Fitting a Minibinder to a Leptospira Oxidoreductase

A phenylalanine on a loop near the end of the target chain formed the hydrophobic center of this site, with lysines and arginines around it. The target was an FAD-binding domain protein from Leptospira, an oxidoreductase, and the binder had 67 residues. All structures and outcomes here were computed, so even the plausible effects on binding remain unmeasured predictions.

Target sequence: MGQKFLKLVHKENISASSDLYRFERSDGSAFEFVGGQYVILNLGNDADGKSIKRAYSILSSDSKTGSFQICLKRLGTGKASSILPKLELGAELEYSGPWGKFVGDPTWPTPGFSLILATDTGITSLAGLLLSKKFSDRLDSTITVWFKTKEEDFLSEKVLKNLLSGISNFPNIFQIPSISDPDRISAVLEILKSILGDCTVPENAFLSGDGNILREVRSELIRLGTLESRIGMEAFFNTQRNPSPVASLGV

Starting binder: MRLVKRIRRRQSDGRVYGVAVYENDDGTYTVEFEMKLPDGEWVEIDDMEVPEETANILWNEVAAFLR

This is the structural model for those sequences.
Amino acid sequence: MGQKFLKLVHKENISASSDLYRFERSDGSAFEFVGGQYVILNLGNDADGKSIKRAYSILSSDSKTGSFQICLKRLGTGKASSILPKLELGAELEYSGPWGKFVGDPTWPTPGFSLILATDTGITSLAGLLLSKKFSDRLDSTITVWFKTKEEDFLSEKVLKNLLSGISNFPNIFQIPSISDPDRISAVLEILKSILGDCTVPENAFLSGDGNILREVRSELIRLGTLESRIGMEAFFNTQRNPSPVASLGV
Amino acid sequence: MRLVKRIRRRQSDGRVYGVAVYENDDGTYTVEFEMKLPDGEWVEIDDMEVPEETANILWNEVAAFLR
């Protein structure tokens, strides 16, 4: 199988820390995917010759396969943050994918109640699901939740609203404590119980984001009666632990 | 920099993830997140440079999730 290449065709700064990048396949062919999947971009080699590869959730509708977009953090100390912001339009990257099983299941009962829950950067997988053809006919029977860590500046509610324009579902957004706060997990679970109420057990769940939070939410859903086989998880090992930014000083 | 600890574990969807922690010469730490692709290749899928306290928090959370 020959190598696959993408061409960067659009960049947009959307927050202090994040950009949207849009890619097309370099040969002009359609990129087939299912909303909720991700791609792996090859960013080249580091100084030791080790491949620098990064996974990004596809953040656009799977009904439009001529191009796709991702959201990336521009700021950080990692290798990708030194490479991706410097890419110019027309740059080509080797890639693989689509990958992932965080997708709608056509065998699920259509009138069933679903929960989609994301933390921080997991919002990109959540958005991918909401934009997917496979999930479109259950949007009215889905509760969508986004937990934002209070220091997080990844993707604004305004940008998310634009991305989900025309979609009949939008996440309920809650701020949660910093990762170092010992009350972080209990805060998440308390909000979850409030959202679900005393008698609501999701038949299906899609959880994306911080692996520690996801594990605890999964355990709670199983305790409440959600079948383990009906809980999809996409753990993000997103490593951007944002300190309080002072970047506004350099406008 | 030197490797301090690493864990790699297969997940229920067949993917193998890992996290590695390195100590840097200046006293900061590098945390690398790894994944084994379907073709068997190990790739570093993210990394960050953080103070020791943050590296410990990240390790404890990710290692617990991977188990």

That phenylalanine was F237, and the binder surrounded it with Y17, F33, V62, F65 and L66. Along the binder's fourth strand, E41, E44, D46 and D47 formed salt bridges with a basic target patch comprising K50, K53, R54 and K79. Each trial was compared with the baseline, the best design up to that point.

Trial 1 combined T30->S, M48->A and E49->I, and the modelled interface improved. Position 30 had no steady target contact in either form. A48 brushed target T77, G78 and T239, where methionine had brushed only T77. I49 kept a backbone hydrogen bond to T77, and isoleucine's preference for strands may have helped, although no edit was tested separately. All three entered the baseline.

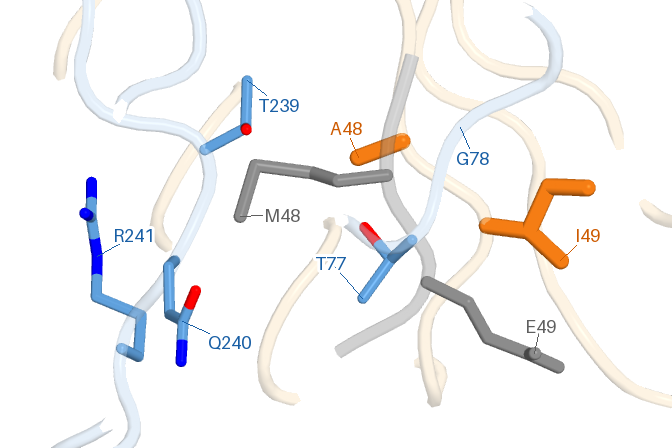
M48->A and E49->I near target T77, G78 and T239, with old side chains gray, new ones orange and target residues blue. These views use one predicted model apiece and draw its polar contacts as dashes; the discussion ignores those that don't recur across predictions.

Trial 2 made the single edit D47->L, which was disfavored by the calculation. The aspartate had formed a salt bridge with target R54, packed against G78 and K79, and hydrogen-bonded to the K79 backbone. With leucine, no reliable bound arrangement emerged. Leucine is similar in shape but has no charge or hydrogen-bonding group, which suggests that this spot needed the carboxylate. D47 stayed.

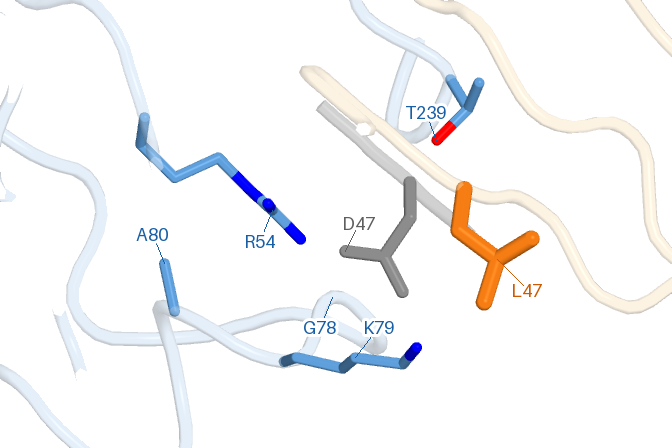
D47->L with target R54, G78, K79 and A80.

In trial 3, S12->P, F33->Y and A64->R together increased predicted affinity. Y33 preserved the ring's packing against target F237 and T239 while adding a hydroxyl. P12 grazed target R218, where serine had made no steady contact, and R64 lightly touched N212 as well as R215. The backbone of binder E61 also took part in a new hydrogen bond to N212. These modest changes singled out no cause, and all three edits were carried forward.

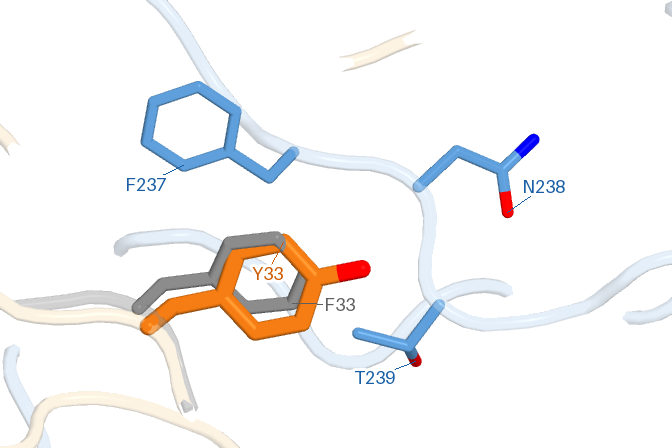
F33->Y beside target F237, N238 and T239.

Trial 4 introduced D39->N, E61->D and F65->M, a set computed to be favorable. The shorter D61 hydrogen-bonded to target N212 and formed a salt bridge with R241. M65 gave up packing on A235 but held on to G211 and F237, while N39 loosened its contact with W99. Binder I45 now packed on F237 too, so a flexible methionine may have let the neighboring side chains settle around that ring. This became the baseline.

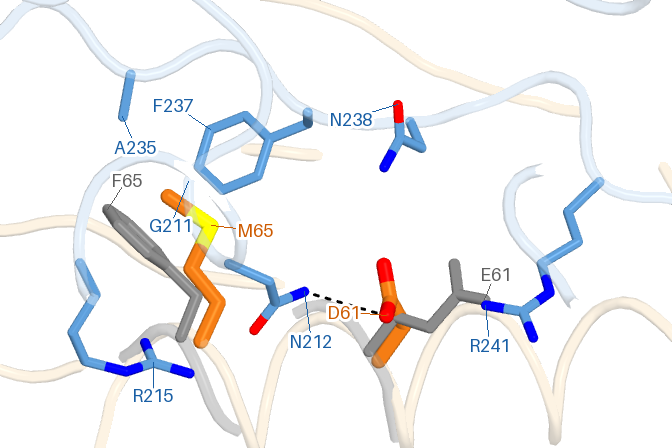
F65->M and E61->D among target G211, N212, R215, F237 and R241.

Trial 5 tried L37->F, N39->A and D46->R, and the modelled interface deteriorated sharply. F37 still packed on target I40 but lost leucine's contact with W99, and positions 38 and 39 of the binder left W99 as well. R46 retained packing on T239 but brought a positive charge near target R54. Repulsion and the loss of hydrophobic contact could both have contributed, and the edits were dropped.

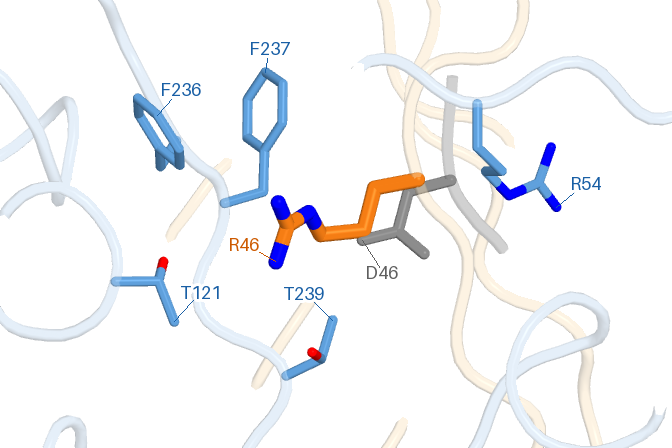
D46->R with target R54, F237 and T239.

With R15->P, I49->E and D61->L in trial 6, predicted affinity decreased greatly. No trustworthy placement of the binder was found. The edits removed the side chains that paired with target E234 and R241, and proline, lacking a backbone NH, may have disrupted the binder's second strand. Glutamate at 49 had been tolerated in the starting design, making it a less likely sole cause. The baseline stood.

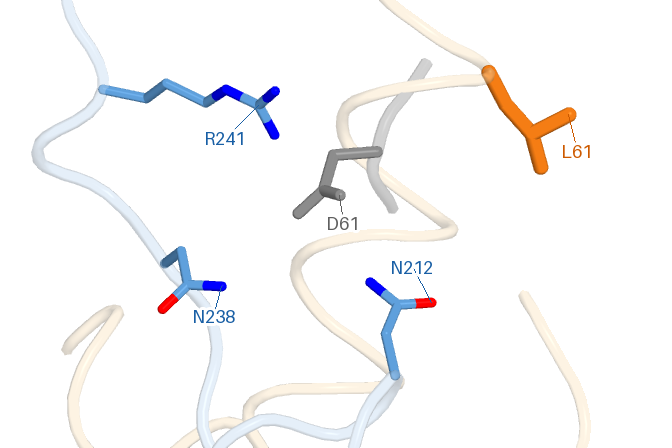
D61->L, laid onto the earlier design's pose, near target N212, N238 and R241.

Trial 7 brought together E32->A, D47->P and M65->R, which the calculation strongly disfavored. Again the binding geometry was uncertain. Binder E32 had paired with target K50 and K79, D47 with R54, and M65 had packed on G211 and F237. Removing acids from beside a basic patch and putting arginine in a hydrophobic position near target R215 were both plausible liabilities. None of the edits was kept.

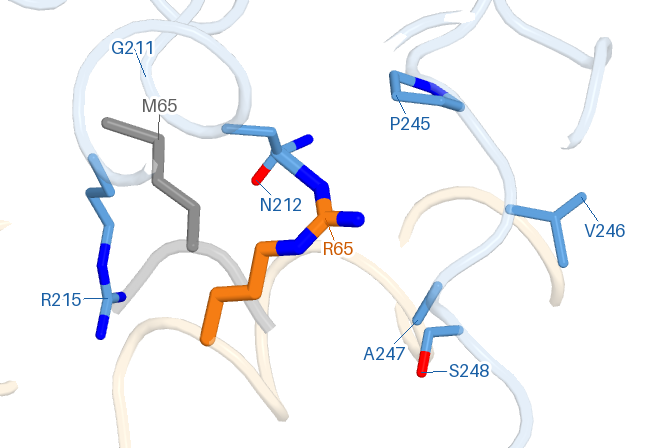
M65->R with target G211, N212 and R215.

Trial 8 tested D13->S alone and left predicted affinity essentially unchanged. The aspartate, on a binder loop, had no steady target contact, and serine only skimmed target M233. The negative charge apparently mattered little here, and the baseline retained D13.

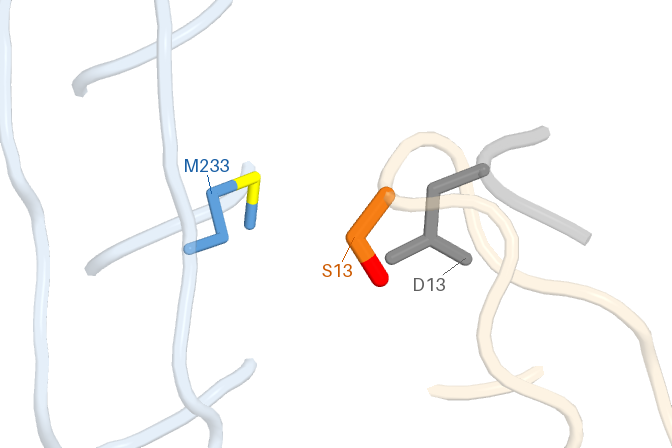
D13->S near target M233.

The lone edit in trial 9, I57->L, was favored by the calculation. Isoleucine had packed on target R241 and P243, whereas leucine packed only on R241. Binder D61 also lost a hydrogen bond to N212, and binder R64 came close to the like-charged R241, so the contacts did not explain the gain. Leucine generally suits a helix better than the beta-branched isoleucine, which is one possible reason. L57 joined the baseline.

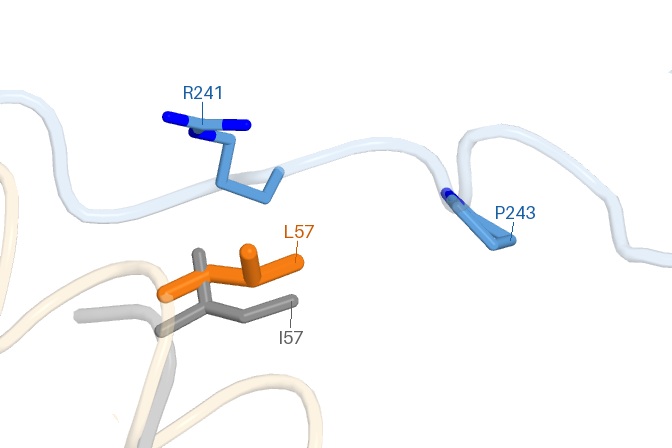
I57->L beside target R241 and P243.

Trial 10 combined Y17->W, D46->Q and L58->Q and was computed to be highly unfavorable. W17 packed on target A235 and F237 as tyrosine had. The neutral Q46, however, lost the salt bridge with R54 and made only glancing contacts, and Q58 gave up leucine's packing on T239 and R241. Those losses seemed likelier causes than the larger ring. The set was discarded.

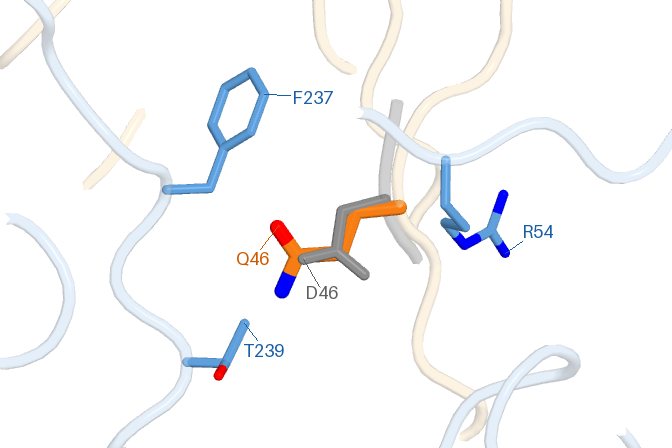
D46->Q with target R54, F237 and T239.

After M35->V, L57->Q and R67->E in trial 11, the modelled interface deteriorated markedly. The shorter V35 no longer reached target Y38, and Q57 kept only a faint contact with R241. E67 removed a like-charge approach to target R215 but formed no salt bridge in its place. Any electrostatic relief was probably outweighed by lost packing, and the baseline was unchanged.

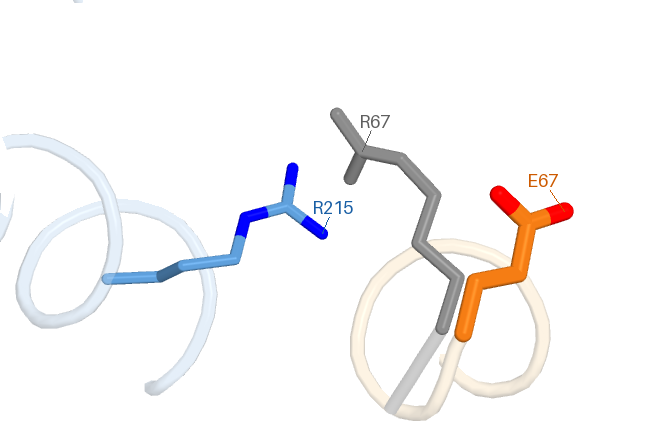
R67->E near target R215.

Trial 12 made E32->A, Y33->W and R64->K, and predicted affinity decreased steeply. Position 32 had little contact left to lose, and K64 merely grazed target N212. In this baseline, Y33 had hydrogen-bonded to the backbone of target N238. W33 lost that bond and exchanged packing on T239 for F236, while binder Y17 and I45 came off F237 and D46 lost its salt bridge with R54. The bulkier ring may have displaced its neighbors. These edits were set aside.

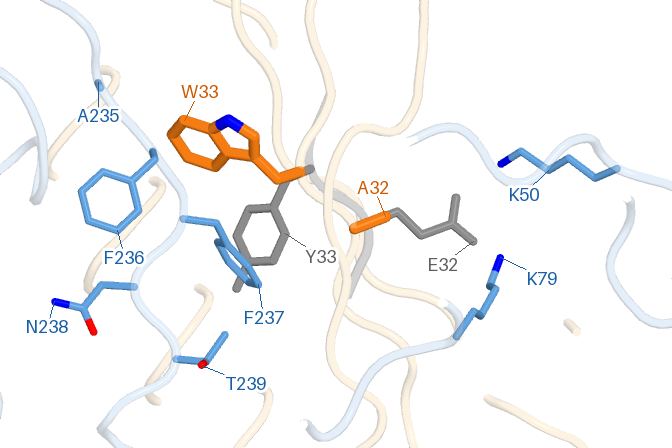
Y33->W and E32->A with target K50, K79, F236, F237 and N238.

In trial 13, D13->K, Y33->R and V62->I were heavily disfavored by the calculation. K13 traded aspartate's packing on target M233, present in this baseline, for scattered light contacts, and I62 packed on F237 as valine had. R33 hydrogen-bonded to the F237 backbone instead of N238 and, like tryptophan, shifted toward F236. Binder Y17 and I45 again lost F237, suggesting that a longer or bulkier residue at 33 disturbed the whole cluster. Y33 and the rest of the baseline remained.

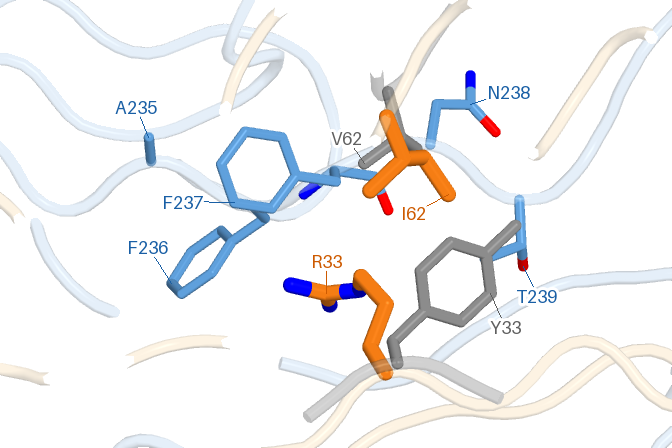
Y33->R and V62->I around target F236, F237 and N238.

Trial 14 introduced M35->I, E44->T and I45->F, with a result computed to be unfavorable. F45 kept contact with target F237 and gained both packing and a backbone hydrogen bond with A55. Yet T44 could not maintain glutamate's salt bridges with R54 and K79, binder D46 also lost its bridge to R54, and I35 only brushed Y38. The new contacts apparently did not compensate, and the edits were not adopted.

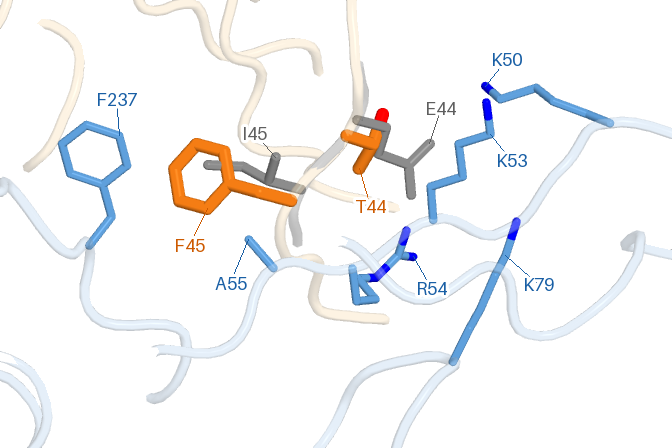
I45->F and E44->T with target R54, A55, K79 and F237.

Trial 15 tested D46->L by itself, and predicted affinity decreased. Leucine kept packing on target T239 and added F237, but it sacrificed the salt bridge with R54. Together with the arginine and glutamine variants, this suggested that charge was worth more at position 46 than extra hydrophobic contact. D46 was retained.

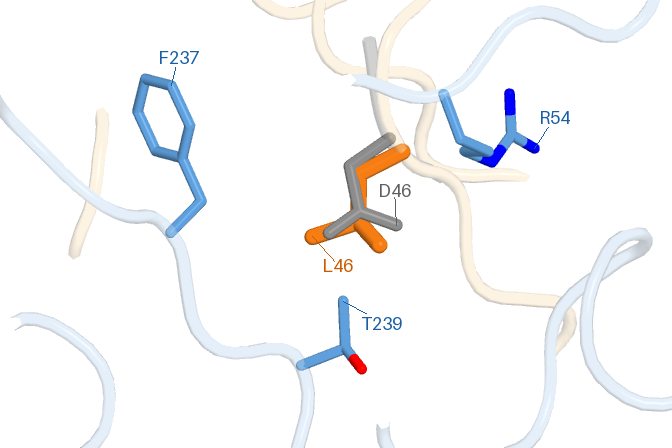
D46->L with target R54, F237 and T239.

The best design overall was that of trial 9, carrying T30->S, M48->A, E49->I, S12->P, F33->Y, A64->R, D39->N, E61->D, F65->M and I57->L. The calculation favored it by a wide margin over the start and modelled its interface with confidence.

Final binder: MRLVKRIRRRQPDGRVYGVAVYENDDGTYSVEYEMKLPNGEWVEIDDAIVPEETANLLWNDVARMLR

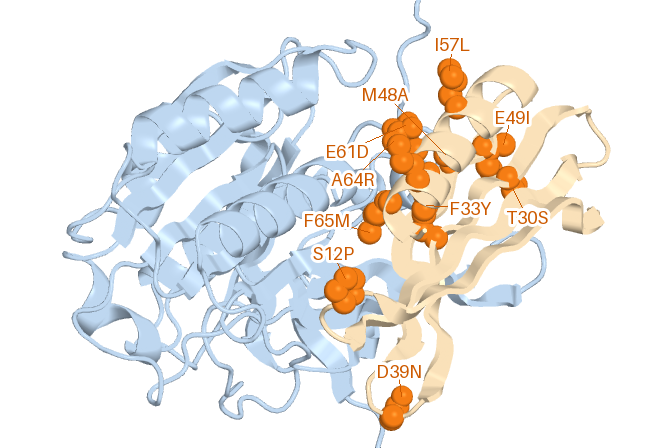
The final complex, with the target pale blue, the binder pale orange and side chains that differ from the start as orange spheres.

Against this target, the predictions favored a fitted hydrophobic cluster around F237, supplied by binder Y17, Y33, I45, V62 and M65, together with an acidic strand facing K53, R54 and K79. Single edits supported aspartate over leucine at binder positions 46 and 47, and leucine over isoleucine at 57. Less directly, the combined edits supported keeping E44 in the acidic strand, D61 and L58 against target R241, R15 opposite E234, and M35 and L37 against the target's Y38, I40 and W99. The predictions argued against neutralizing or reversing the acids near R54, putting tryptophan or arginine at 33, making the helix's packing positions polar, and placing proline in the contacting strands, although only the replacement of acids was tested in isolation.